The target is a putative site-specific recombinase from Streptococcus.

Target sequence: MDKLELKRQTSNIFTGRLFCGDCGSAFESKVWHSTSKYKRTIYQCNAKYKGEHKCQTPHVTEEEIKGWFLSAMNQLLSNREEIIANTELLIDMAKDTSSLEAKMDDLEHQLESIRQDIGELVDRNARKAQNQELYQKQYATLVIAYQEKQKELHETTSVLEEQKSKRISLDGFIQQLKQQDDFITDFNQELWQTSVERLEIKEGKEISLTFKNGVRIDF

Starting minibinder sequence: SKEPTPAQQIRMRLRDASFKANQDYLMELGEKLGIKPEEVQKGMRTHYKKLMKIHDAQMQAVDEDVAAQ

Co-folded model of the target and the binder:
């Protein structure tokens, strides 16, 4: 009997963008019929691994993924001018990072000030006799304040990085749309990589493809 | 005719999907920035008026292309 020998592949263009819409797990590639001329690659939910798992989401083939992509992209291309204008609006409304950058600068200055206060407290304690219980309380208070500001800086930096990354992604998406014909028939790897955010597969083979601009098309 | 053509139906669905995608992203960004939802929506309304003009022009161009055939 034909038992599929599963092989993990960690680097192909579909891995990392296919997700189970029922459980949220990633899809991974598998090779079916690995020892015959009918060898083919399929993609299935990672949560199906090890039986007993409740995920019943069907596998999909590379050809199915390409077909859904071409169909969805041709819908966008048929309305290209409006899609680009809407995506440019999104970029324009999200482009002002000056308040985040000012907040980061302010947090960095506050962290330096607290660091200096800690240094002064430690130095004073090393040179003069003082109440050690009060010293430890003052030290703990400054360390907590430092940690709180450091966390706030990390959160603010993360938001700024997400905005910059999203802008680059949307600019690339727009440029790709501008370069395409009004209708495409052949799968293009670069177009897939620059235009698709994710493809979700649910039980019953319900498909949802989300583009980089957030537009979702269901099958 | 008063019924939208198949091409117009696709454009209307894409317009709705595009507005939703922008709204979802900007509302999420506003939440991360501590901006009130009302302020985010206020900022979006002016820009959506511009988008509606583009949408209407595209709908008319599709109608003209179909009529010319």
């Amino acid at each position: 009997m034909d038992k599929l020998e599963l092989k993990r592949q960690t680097s192909n263009i579909f891995t990392g963008r296919l997700f189970c819409g029922d459980c949220g797990s990633a899809f991974e590639s598998k090779v079916w019929h690995s020892t015959s001329k009918y060898k083919r690659t399929i993609y299935q939910c990672n949560a199906k691994y090890k039986g007993e798992h409740k995920c019943q989401t069907p596998h999909v083939t590379e050809e199915e993924i390409k077909g859904w992509f071409l169909s969805a992209m041709n819908q966008l291309l048929s309305n290209r001018e409006e899609i680009i204008a809407n995506t440019e609006l999104l970029i324009d409304m999200a482009k002002d990072t000056s308040s985040l950058e000012a907040k980061m600068d302010d947090l960095e200055h506050q962290l330096e000030s607290i660091r200096q206060d800690i240094g002064e407290l430690v130095d004073r304690n090393a040179r003069k006799a003082q109440n050690q219980e009060l010293y430890q309380k003052q030290y703990a208070t400054l360390v907590i304040a430092y940690q709180e500001k450091q966390k706030e800086l990390h959160e603010t930096t993360s938001v700024l990085e997400e905005q910059k990354s999203k802008r680059i992604s949307l600019d690339g998406f727009i440029q790709q749309l501008k370069q395409q014909d009004d209708f495409i028939t052949d799968f293009n790897q670069e177009l897939w990589q620059t235009s698709v955010e994710r493809l979700e597969i649910k039980e019953g083979k319900e498909i949802s493809l989300t583009f980089k601009n957030g537009v979702r098309i269901d099958f | 005719s008063k019924e939208p053509t198949p091409a117009q139906q696709i454009r209307m669905r894409l317009r709705d999907a595009s507005f939703k995608a922008n709204q979802d992203y900007l509302m999420e960004l506003g939440e991360k920035l501590g901006i009130k939802p009302e302020e985010v929506q206020k900022g979006m309304r002016t820009h959506y008026k511009k988008l509606m003009k583009i949408h209407d022009a595209q709908m008319q161009a599709v109608d003209e292309d179909v009529a010319a055939q």

Every structure here is a computed model, and every effect on binding comes from a calculation rather than an experiment.

## Mutant 1: position 19

The starting design is the first reference. What happens with F to Y at position 19, a site on binder helix 1 with no consistent target contact?

Result: Predicted binding is sharply reduced. The mutant has no reliable placement on the target, and the contacts do not explain why one hydroxyl matters so much.

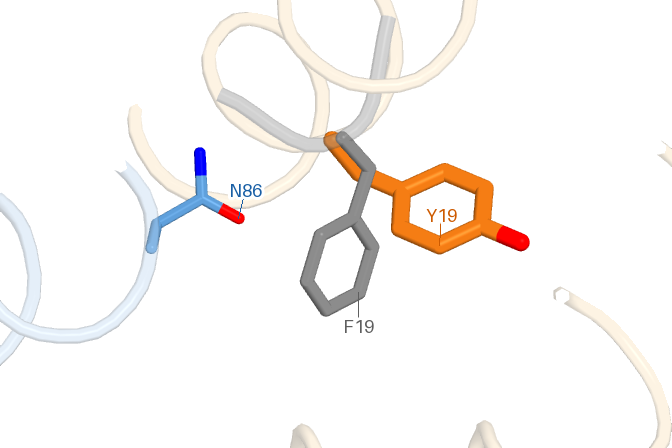
F to Y at position 19, overlaid on the reference pose near target N86, with the old side chain gray, the new one orange and target residues blue. These views use one predicted model apiece and draw its polar contacts as dashes; only those that persist from model to model count as bonds in the text.

## Mutant 2: position 54

On helix 3, binder I54 rests against target A85. What does I to L at position 54 do?

Result: It is expected to hurt badly, and the binding arrangement becomes uncertain. Both residues are hydrophobic and equal in size, so branching may matter here.

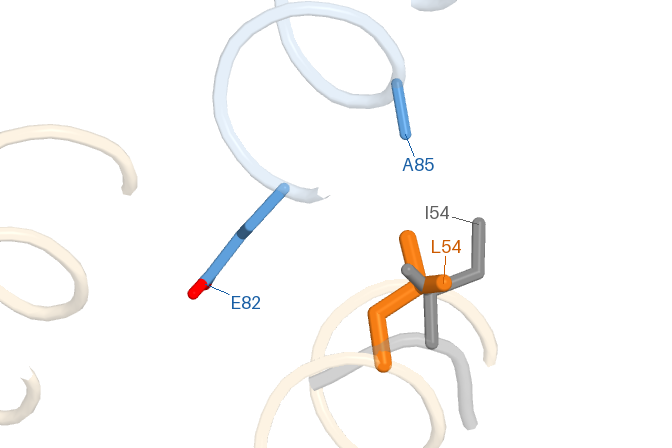
I to L at position 54, with target E82 and A85.

## Mutant 3: position 22

Binder N22, on helix 1, hydrogen-bonds to the backbone of target N86 and touches L90. How does N to V at position 22 fare?

Result: The mutant is predicted to bind far worse and finds no convincing fit. Valine's early branch may sit awkwardly in this helix.

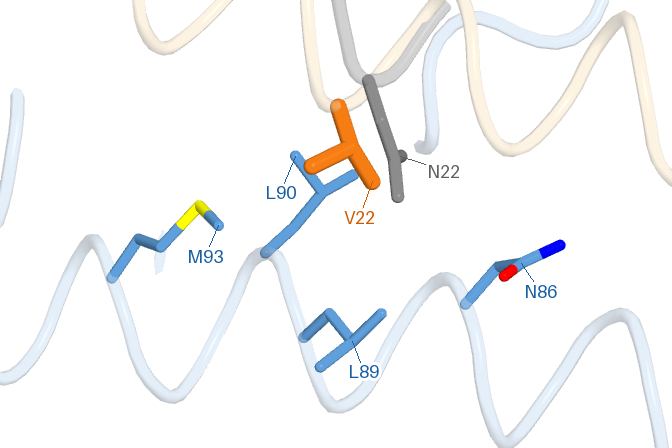
N to V at position 22, with target N86, L89, L90 and M93.

## Mutant 4: position 22

What about N to Y at position 22, putting a ring where asparagine meets target N86 and L90?

Result: This is predicted to weaken binding. No dependable pose emerges, perhaps because the ring lacks room.

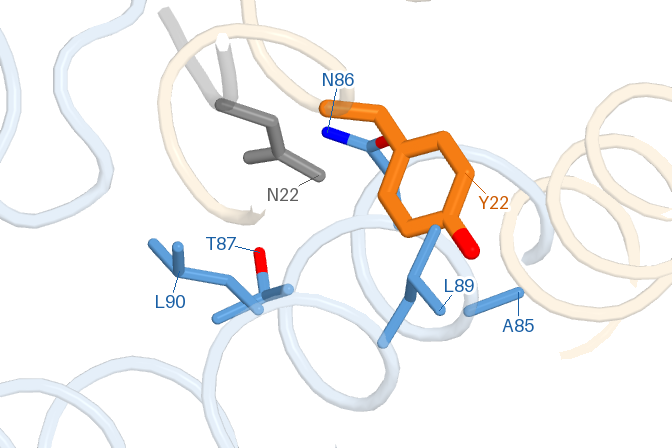
N to Y at position 22, overlaid on the reference pose near target N86, L89 and L90.

## Mutant 5: position 17

Binder A17, on helix 1, only grazes target V215 and R216. Does A to S at position 17 matter?

Result: Predicted binding falls steeply, with no clear docking position. Serine is more polar than alanine and less suited to helices, and either could contribute.

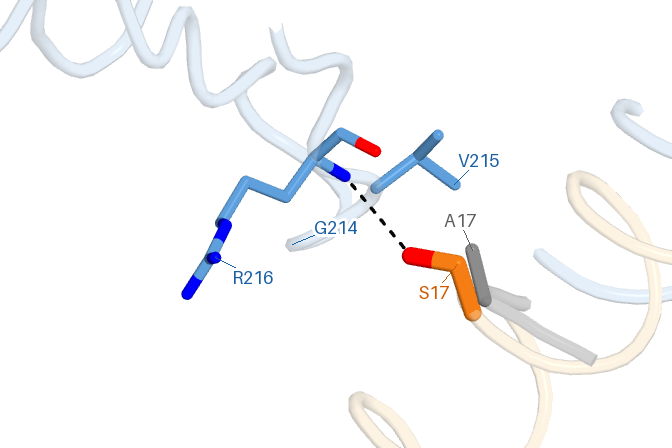
A to S at position 17, with target G214, V215 and R216.

## Mutant 6: position 58

Binder Q58, on helix 3, lies against target E81. What follows from Q to R at position 58, which adds a positive charge?

Result: The mutation is expected to hurt. Arginine hydrogen-bonds to the backbone of target S78 instead of pairing with E81, which may not repay the lost packing.

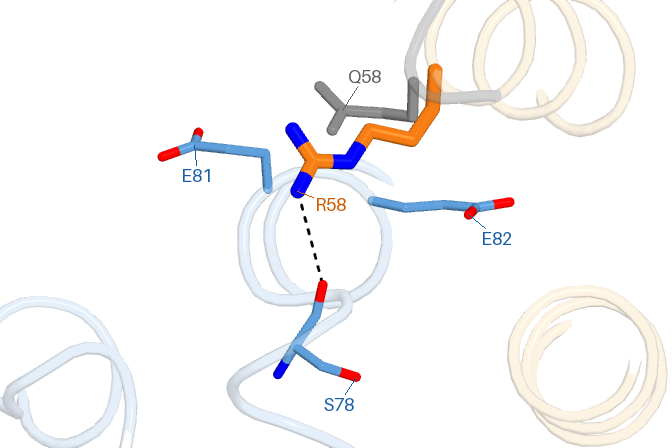
Q to R at position 58, with target S78, E81 and E82.

## Mutant 7: position 11

On helix 1, binder R11 leans on target N79 and hydrogen-bonds to both N79 and the S78 backbone. What does reversing the charge, R to E at position 11, do?

Result: It is predicted to weaken binding greatly, leaving the pose unresolved. Glutamate cannot donate hydrogen bonds as arginine does, and nearby acidic target residues may repel it.

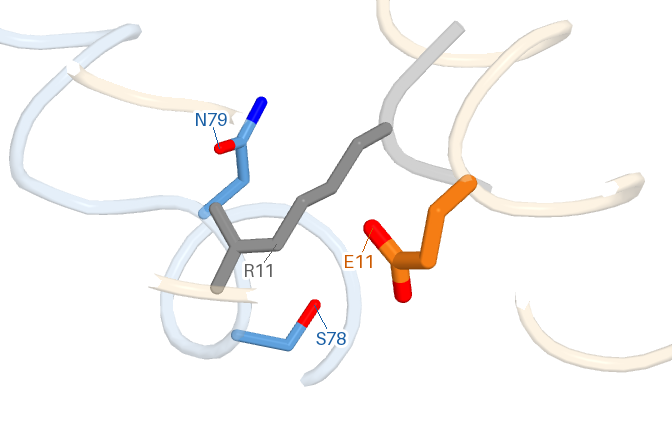
R to E at position 11, overlaid on the reference pose near target S78 and N79.

## Mutant 8: position 32

Binder K32, late in helix 1, touches target V159 and forms a salt bridge with E162. How does K to F at position 32 compare?

Result: The mutant is predicted to bind much worse and cannot be placed reliably. Losing the charge that pairs with E162 is a likely cause.

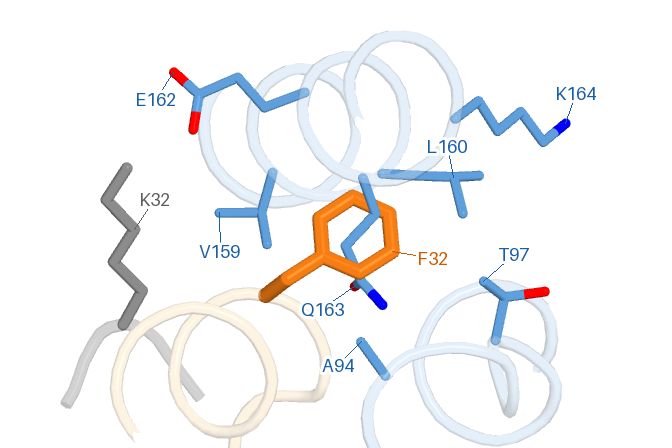
K to F at position 32, overlaid on the reference pose near target V159, E162 and Q163.

## Mutant 9: position 21

Binder A21, on helix 1, sits against target G214. What comes of A to N at position 21?

Result: Predicted binding is greatly reduced, and the complex has no settled arrangement. Glycine lets a neighbor approach closely, so there may be little space for asparagine.

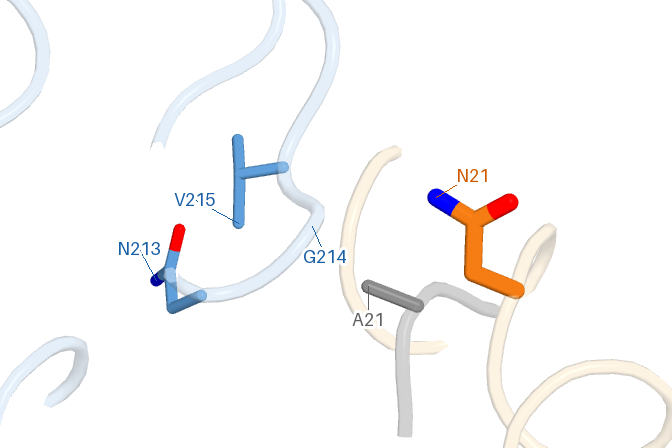
A to N at position 21, overlaid on the reference pose near target N213, G214 and V215.

## Mutant 10: position 17

Back where binder A17 brushes target V215 and R216, what does A to N at position 17 bring?

Result: It is expected to hurt, and the pose is again uncertain. Like serine, asparagine is polar and a poorer helix former than alanine, which could explain both outcomes. The starting design remains the reference.

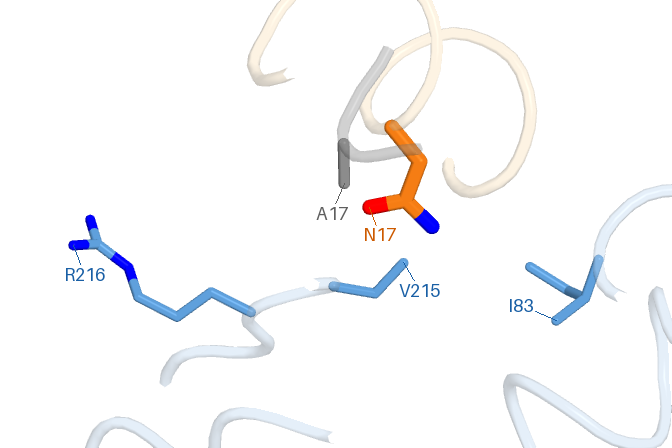
A to N at position 17, overlaid on the reference pose near target I83, V215 and R216.

## Mutant 11: position 33

Binder L33, near the end of helix 1, contacts target L100. What is the effect of L to Q at position 33?

Result: Predicted binding is improved, and this mutant becomes the reference. Glutamine keeps the L100 contact while its amide hydrogen-bonds to target Q163, the probable source of the gain.

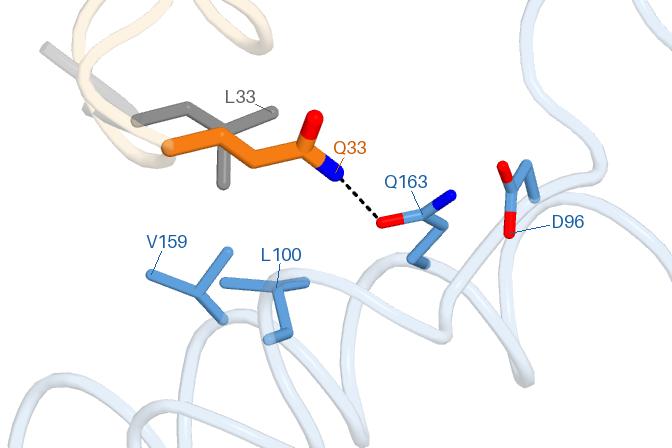
L to Q at position 33, with target L100 and Q163.

## Mutant 12: position 22

In the new reference, binder N22 hydrogen-bonds to both the backbone and side chain of target N86 and touches L90. How does the similarly sized swap N to L at position 22 fare?

Result: The mutant is predicted to bind worse. Leucine contacts target N86, L89 and L90, but the hydrogen bonds vanish, and binder S18 and L51 lose touch with N86. The added packing apparently does not compensate.

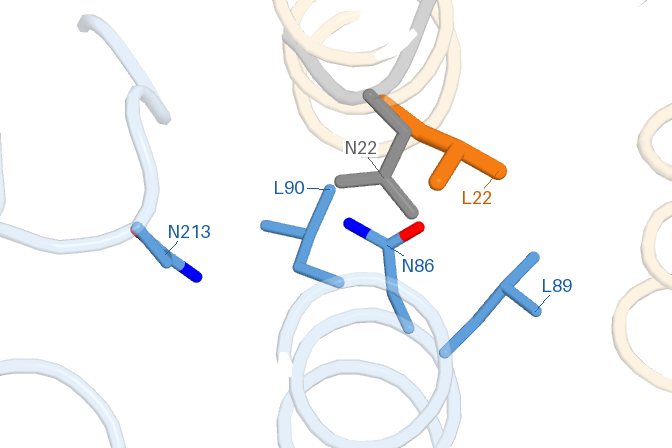
N to L at position 22, with target N86, L89 and L90.

## Mutant 13: position 25

Binder Y25, on helix 1, lies against target L90 and K166. What happens when Y to F at position 25 removes its hydroxyl?

Result: Predicted binding is reduced. The ring keeps both partners and binder L29 gains a contact with target M93, so the contacts leave the drop unexplained.

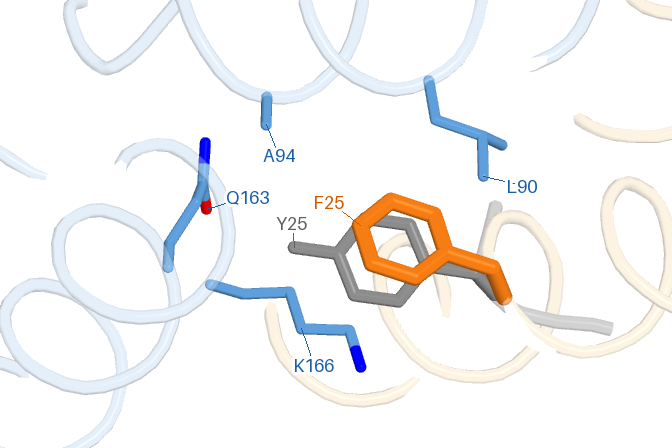
Y to F at position 25, with target L90 and K166.

## Mutant 14: position 22

What if N to M at position 22 puts a flexible chain where asparagine bonds to target N86 and meets L90?

Result: This is expected to hurt considerably. Methionine retains only L90, and binder S18 loses its N86 contact. It seems to take up room without replacing the hydrogen bonds.

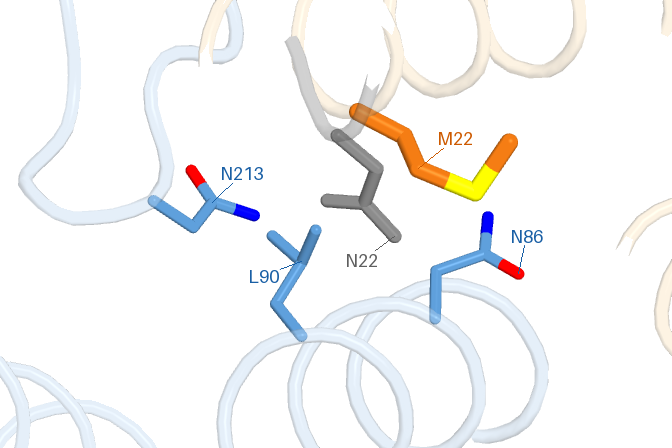
N to M at position 22, with target N86, L90 and N213.

## Mutant 15: position 22

And N to G at position 22, which removes the side chain that engages target N86 and L90?

Result: The mutant is predicted to bind far better and becomes the reference, retaining Q33. Glycine hardly reaches L90, but contacts shift elsewhere. Binder R11 gains a salt bridge with target E82, binder L14 meets I83, and binder S18 hydrogen-bonds to N86. Meanwhile R11 releases the target's S78 backbone, and binder Y25 and L26 leave L90. Removing the side chain may let helix 1 settle differently, which none of the other replacements appears to allow.

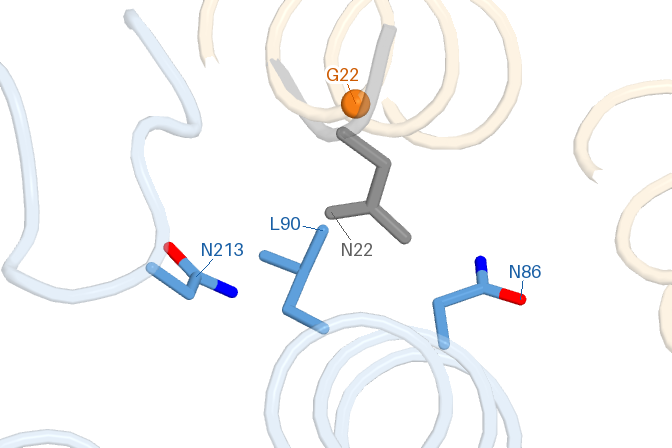
N to G at position 22, with target N86, L90 and N213.

## Mutant 16: position 15

Binder R15, on helix 1, makes only glancing contact with target E82. What does R to I at position 15 change?

Result: It is predicted to strengthen binding and joins G22 and Q33 in the reference. Isoleucine presses against E82, plausibly fitting the carbon portion of that side chain. Elsewhere, binder L14 trades target I83 for Q75, Y25 regains target L90, and binder H47 hydrogen-bonds to target D96. Binder R11 and S18 lose their hydrogen bonds to N79 and N86.

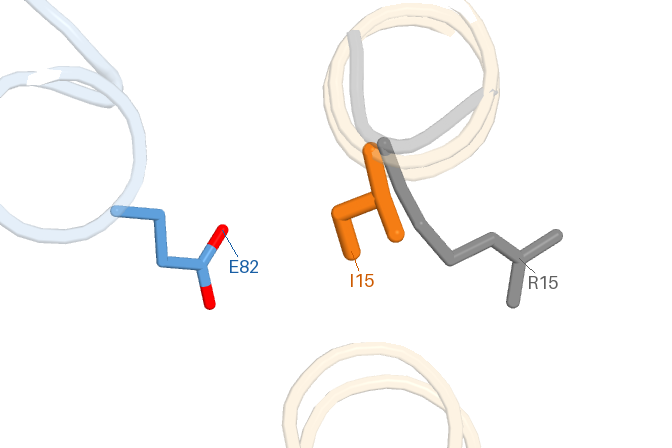
R to I at position 15, with target E82.

## Mutant 17: position 15

With binder I15 resting on target E82, how does the larger hydrophobic group of I to F at position 15 compare?

Result: Predicted binding is reduced, so I15 stays. The ring only skims E82. Despite some new contacts elsewhere, binder L14 loses target Q75 and I217, and binder L29 loses M93. Shape seems to matter beyond hydrophobicity alone.

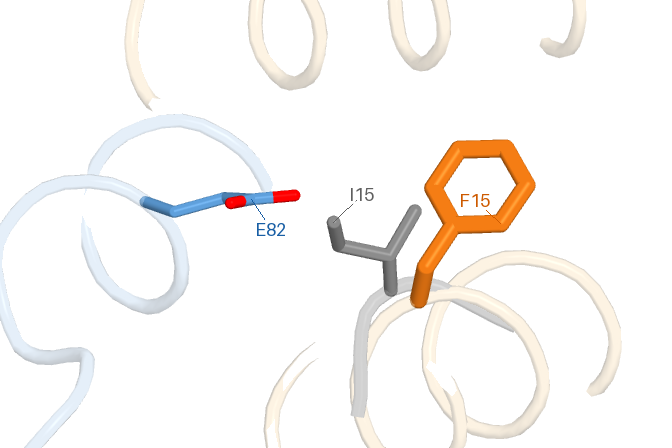
I to F at position 15, with target E82.

## What this target wants

The best design combines L to Q at position 33, N to G at position 22 and R to I at position 15. It is predicted to bind far better than the start, with a confidently modelled interface.

Final sequence: SKEPTPAQQIRMRLIDASFKAGQDYLMELGEKQGIKPEEVQKGMRTHYKKLMKIHDAQMQAVDEDVAAQ

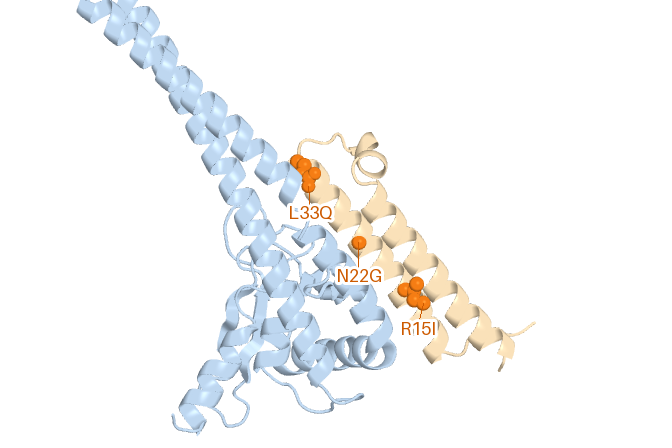
The final complex, with the target pale blue, the binder pale orange and side chains that differ from the start as orange spheres.

Helix 1 carries most of the interface. Around target N79 and E82, the predictions favor a positive R11 and a compact, hydrophobic I15, while the unmutated binder L14 contacts target L76 and I217. In the middle of the helix they favor small residues: A17, A21 and G22. Farther along they favor Y25 with its hydroxyl, a positive K32 opposite target E162, and a polar Q33. In the final model, Q33 touches target S99 and L100 but no longer shows its bond to Q163.

On helix 3, the predictions favor branched I54, which ends up against target A85, N86 and L89, and neutral Q58, which hydrogen-bonds to target N86 and the E82 backbone.

They argue against reversing or removing the charges at positions 11 and 32, placing polar residues at 17 or 21, filling 22 with a hydrophobic side chain, or using phenylalanine at 15. Even conservative swaps at 19, 25 and 54 are expected to hurt.